A binder for this site on a Pseudomonas protein of the TIGR02444 family has to deal with mixed chemistry. The surface is mostly helical, and it sets acidic and polar side chains, which are costly to pull out of water, beside aromatic rings and small nonpolar groups. The problem is to cover such a surface closely while leaving its polar groups either solvated or paired.

Target sequence: MNELQQVEAGVMLRRFAEGVYEQPGVEPLLLDLQDNHGCDVLLLLYACWLGQRREAASFSRWEAIVDWHWPWQAQVVTPLRTARRFLKGREDSADLYVKVKGCELEAELLQLERLASHDRGEALDIRRDDSVEEQLAACCDAQGIELSAALRGRLDRLAVLAAPL

The starting design, a helical minibinder of 91 residues: MDIEELLIRIAELDDFLEEQSESASGKRKEAIAEARESLAILADFVRKNPDSDIEYIRNKAERIARYLLSLFKDDPEIKEKLEEFMKYINE

All structures and binding effects described here come from computer prediction, and none has been measured. Each variant is made from, and compared with, the best design so far, called the template.

What happens when Y56L and Y67F replace two tyrosines on the binder's third helix? In the template, binder Tyr56 rests against target Trp70, and binder Tyr67 against target Phe59. Predicted binding is weaker, and both tyrosines stay. The variant cannot be placed reliably on the target, so there are no new contacts to read. One substitution removes an aromatic ring and the other only a hydroxyl, and either could be responsible.

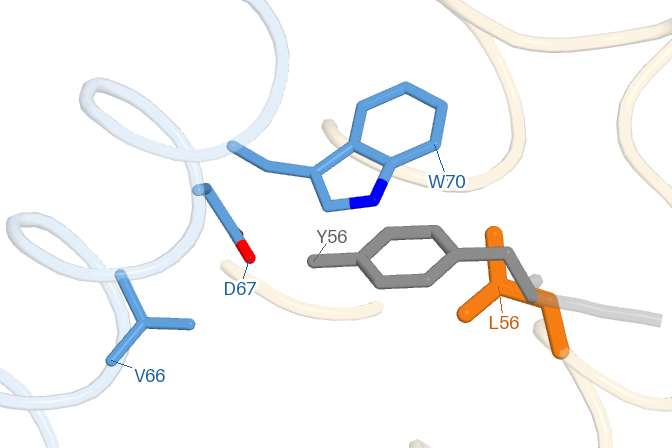
Y56L is shown near target Val66, Asp67 and Trp70, with the old side chain in gray, the new one in orange and the target's residues in blue. In every panel, a dashed line is a polar contact in that particular model; the description keeps to bonds found in a majority of the models.

How does Y67I fare alone, putting a branched aliphatic side chain where the binder's tyrosine meets target Phe59? It comes out behind in the prediction and is dropped. No trustworthy bound arrangement emerges. Isoleucine is hydrophobic, but it probably lacks the reach and flat face that let tyrosine lie against another ring.

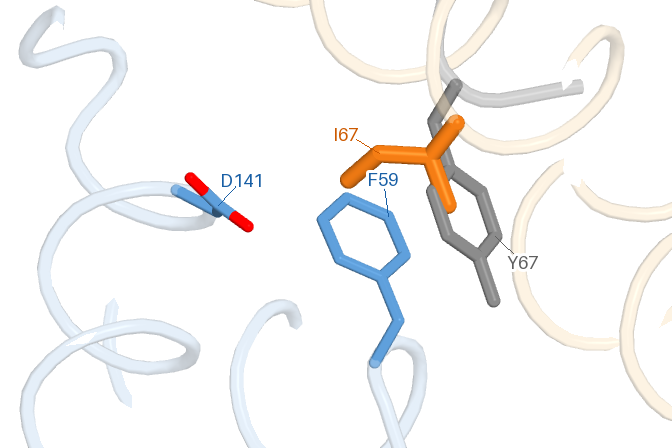
Y67I is shown with target Phe59 and Asp141.

What do N49F and S52A do in the loop between the binder's second and third helices? Neither Asn49 nor Ser52 has a lasting contact with the target. Predicted binding is much stronger, and this variant becomes the template. Binder Phe49 now lies against target Trp70 and Pro71, while binder Ala52 also meets Trp70. Tryptophan and proline both offer ring surfaces that suit a phenyl group, so the likely gain is a nonpolar cover over this patch. This variant alone cannot divide the credit between the substitutions.

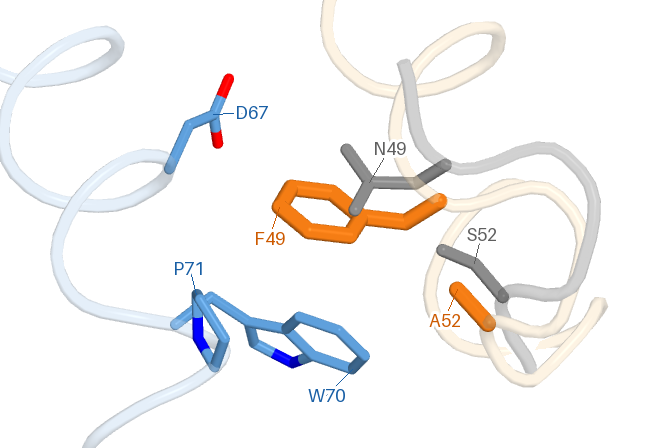
N49F and S52A are shown with target Asp67, Trp70 and Pro71.

What follows from adding polar groups nearby with F45Y and A52E? Binder Phe45, on the second helix, touches target Asp67 and Trp70, and binder Ala52 sits against the same tryptophan. The pair is predicted to destabilize the complex and is not kept. The binder docks differently, with its Tyr45 against target Val160, Ala163 and Pro164 and its Glu52 in a salt bridge with target Arg128. The move suggests that the hydroxyl, the carboxylate or both fit poorly around Trp70. A new salt bridge need not mean a better interface.

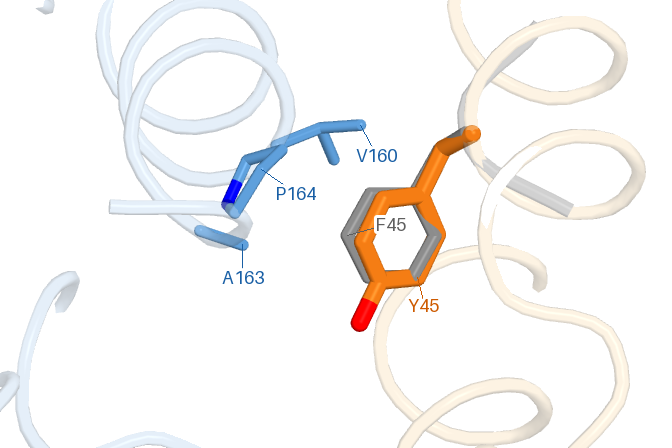
F45Y is shown with target Val160, Ala163 and Pro164, the old binder being laid onto the new pose.

How does the target respond to F45R, which puts a positive side chain in place of the binder ring touching target Asp67 and Trp70? The variant falls far behind in the prediction, so Phe45 remains. Its position on the target is too uncertain to give contacts. Arginine could in principle pair with the aspartate, but a flexible, charged chain seems a poor replacement for the packing of a rigid phenyl ring.

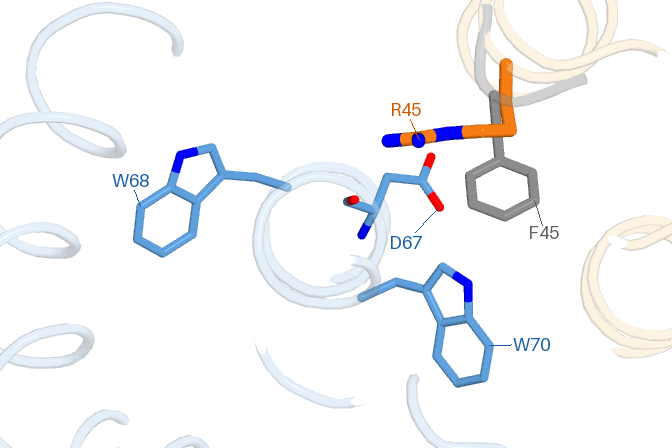
F45R is shown with target Asp67, Trp68 and Trp70.

What is the effect of the conservative pair K27R and I64V? Binder Lys27, on the second helix, makes no persistent contact, while binder Ile64, on the third, leans on target Phe59. Together they are predicted to be helpful, and both enter the template. Arg27 also has no steady partner, and Val64 only grazes target Phe59 and Glu63. Elsewhere, binder Ser38 gains a hydrogen bond to target Glu63, while binder Lys60 loses its salt bridge to that residue. The smaller valine may let the helices settle differently, but the contacts do not show which substitution matters.

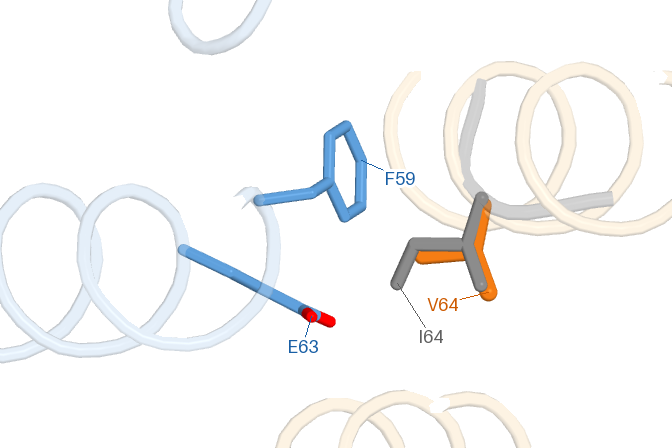
I64V is shown with target Phe59 and Glu63.

Where do I41V and Y56P leave the design? Binder Ile41, on the second helix, lies across target Ser60, Glu63 and Ala64, and binder Tyr56 meets target Trp70. Predicted binding is much weaker, and the template is unchanged. Val41 keeps Glu63 and Ala64 but no longer reaches Ser60. Pro56 still touches Trp70, although binder Ala52 loses it, and binder Lys60 regains its salt bridge with target Glu63. Proline restricts the backbone and lacks an amide hydrogen, so it may disturb the third helix and the adjoining loop. The shorter side chain at position 41 could also contribute.

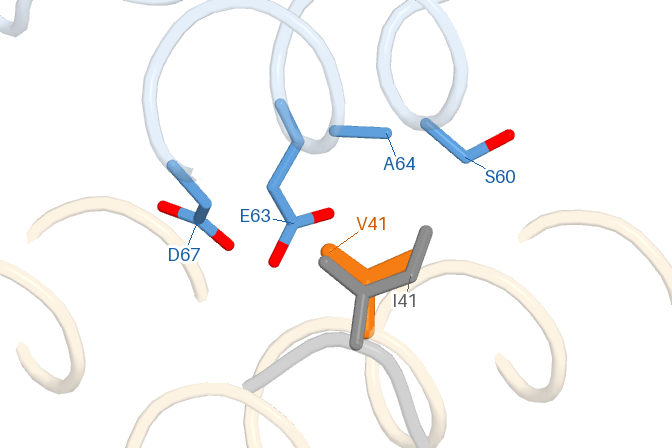
I41V is shown with target Ser60, Glu63, Ala64 and Asp67.

What comes of E34D and S38R, at two polar positions on the second helix? Binder Glu34 hydrogen-bonds to the backbone and side chain of target Ser60, and binder Ser38 to target Glu63. The combination is predicted to be very harmful and is discarded. It yields no dependable model of the complex. Hydrogen bonds are sensitive to distance, so aspartate may fall short of Ser60, or arginine may be too bulky for the serine's place despite a charge that complements Glu63.

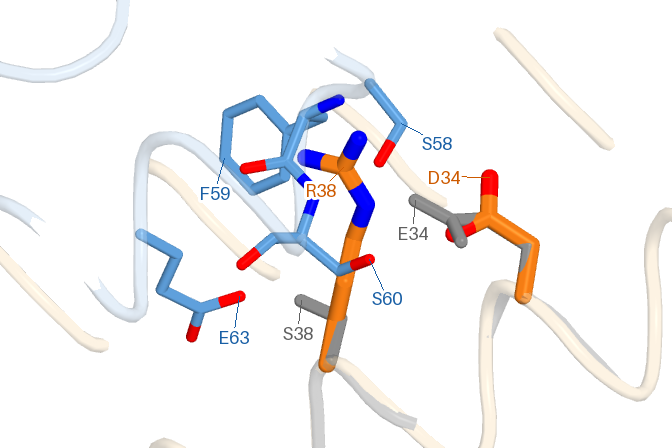
S38R and E34D are shown with target Ser58, Phe59, Ser60 and Glu63, the variant being laid onto the earlier design's pose.

What if A52S restores the original serine where the binder's alanine touches target Trp70? This variant comes out behind in the prediction, and alanine is retained. Ser52 makes only glancing contact with the tryptophan, plausibly because its hydroxyl prefers water to the ring. Since binder Phe49 is still present, the comparison shows that Ala52 makes a predicted contribution of its own.

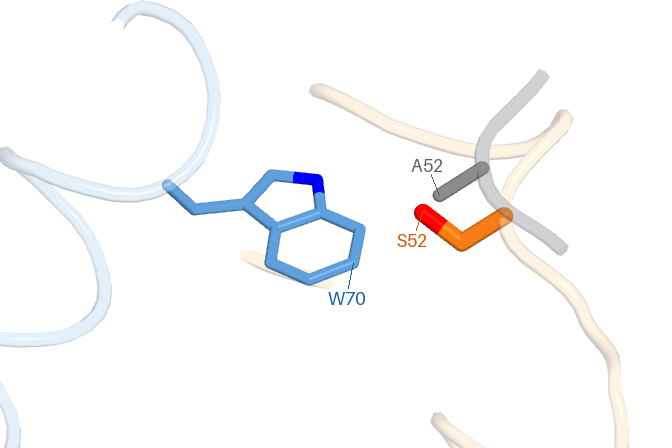
A52S is shown with target Trp70.

How does F45Y behave on its own, adding just a hydroxyl to the binder ring that meets target Asp67 and Trp70? It is predicted to destabilize the complex greatly, and the template keeps phenylalanine. No binding geometry can be assigned with confidence. The hydroxyl may lack room, or may be buried without a suitable partner. Tyrosine may therefore also have contributed to the earlier result with A52E, though that variant has a different template.

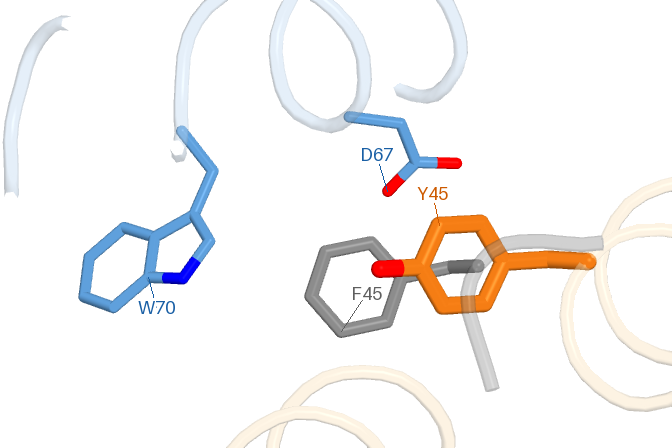
F45Y is shown with target Asp67 and Trp70.

What results when F49L and Y56W reshape the binder's surface around target Trp70? Binder Phe49 covers that residue and target Pro71, and binder Tyr56 also contacts the tryptophan. The prediction puts this variant far behind, so neither substitution is carried forward. Without a reliable placement, the cause stays open. Leucine gives up a flat aromatic face, while tryptophan may be too large for the space that tyrosine occupies.

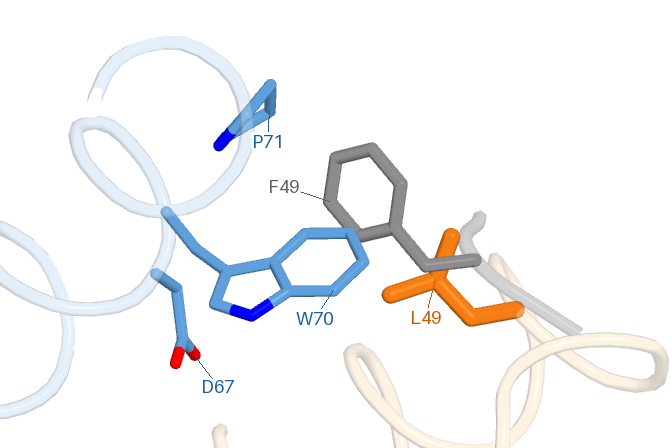
F49L is shown with target Asp67, Trp70 and Pro71.

What does shortening two side chains with F49V and R63A do? Binder Phe49 rests on target Trp70 and Pro71, and binder Arg63, on the third helix, lies along target Gln143 and Gly144. Much weaker binding is predicted, and the template stands. Val49 keeps Trp70 but loses Pro71, while Ala63 merely brushes target Phe59, Asp141, Ala142 and Gly144. Binder Glu34 loses its hydrogen bonds to target Ser60, and binder Ala52 loses Trp70. In exchange, the backbone of binder Leu42 hydrogen-bonds to target Glu63, and binder Lys60 touches target Val66. Such scattered changes suggest that removing bulk at one or both positions shifts the whole binder.

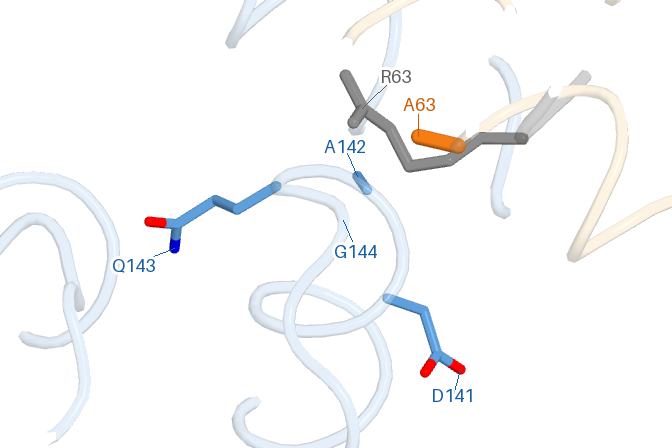
R63A is shown with target Asp141, Ala142, Gln143 and Gly144.

How does F45L compare, keeping the position hydrophobic while removing the binder ring that touches target Asp67 and Trp70? The substitution is predicted to be very harmful and is set aside. Leu45 contacts Asp67 but not Trp70, and binder Ala52 also loses the tryptophan. Binder Tyr56 gains a hydrogen bond to target Asp67 and binder Lys60 a salt bridge to target Glu63, without making up the difference. Taken with arginine and tyrosine, leucine suggests that this position needs both the shape and the nonpolar edge of phenylalanine.

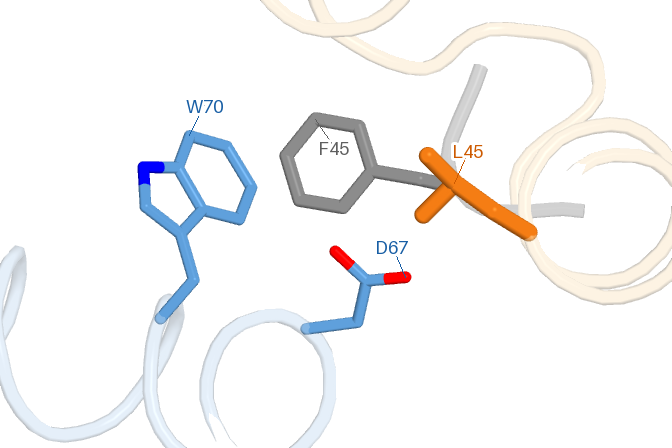
F45L is shown with target Asp67 and Trp70.

What about reversing a charge on the second helix with E37R, where binder Glu37 sits against target Ser60? The variant comes out ahead in the prediction and becomes the template. Arg37 only skims Ser60 and shows no salt bridge, so direct contacts do not explain the gain. One possibility is that replacing a negative charge with a positive one eases longer-range repulsion from target Glu63 and the site's other acidic residues.

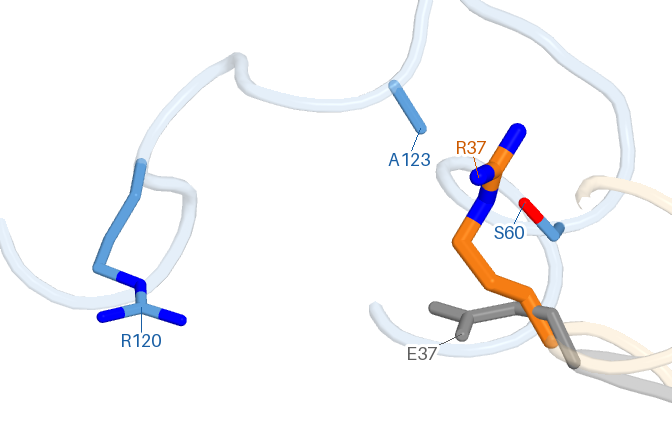
E37R is shown with target Ser60, Arg120 and Ala123.

What happens when Y56A trims binder Tyr56, a neighbor of target Trp70, to a methyl side chain? Predicted binding is weaker, so tyrosine stays. Ala56 has no lasting contact with the target. This single substitution supports the inference that the tyrosine's packing against Trp70 is useful, which the paired substitutions at this position could not establish.

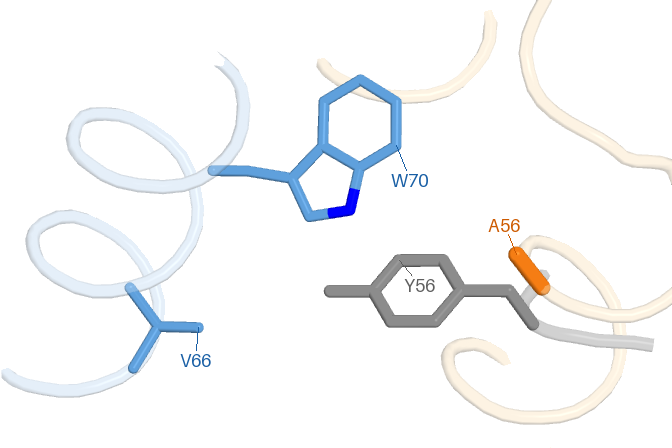
Y56A is shown with target Val66 and Trp70.

The best design overall carries K27R, E37R, N49F, S52A and I64V. Its predicted binding is much stronger than that of the starting design, and its interface is modelled with confidence.

Its sequence: MDIEELLIRIAELDDFLEEQSESASGRRKEAIAEARRSLAILADFVRKFPDADIEYIRNKAERVARYLLSLFKDDPEIKEKLEEFMKYINE

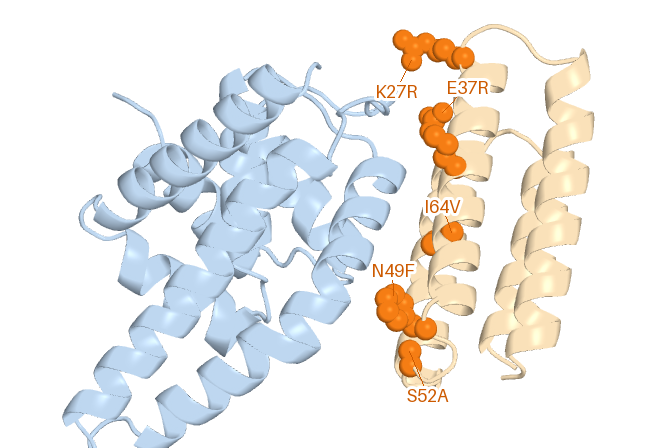
The whole final complex is shown with the target in pale blue, the binder in pale orange and the side chains that differ from the start as orange spheres.

The predictions chiefly favor a close, largely nonpolar cover around target Trp70 and Pro71. On the binder, that means phenylalanine at 45, alanine at 52 and tyrosine at 56, each supported by a single substitution, along with phenylalanine at 49, which is only changed in pairs. Binder Tyr67 is preferred to isoleucine against target Phe59.

Around these contacts, the favored design has binder Glu34 hydrogen-bonded to target Ser60, binder Ser38 hydrogen-bonded to target Glu63, and binder Lys60 paired with target Asp67. Binder Ile41 spans target Ser60, Glu63 and Ala64, and binder Arg63 reaches target Gln143 and Gly144, though the separate worth of these residues is untested. Arginine is favored over glutamate at binder position 37, and binder Arg27 and Val64 are favored as a pair. The predictions argue against adding a hydroxyl or a charge at binder positions 45 and 52, against shrinking the rings around target Trp70, and against giving up that packing for new polar contacts elsewhere.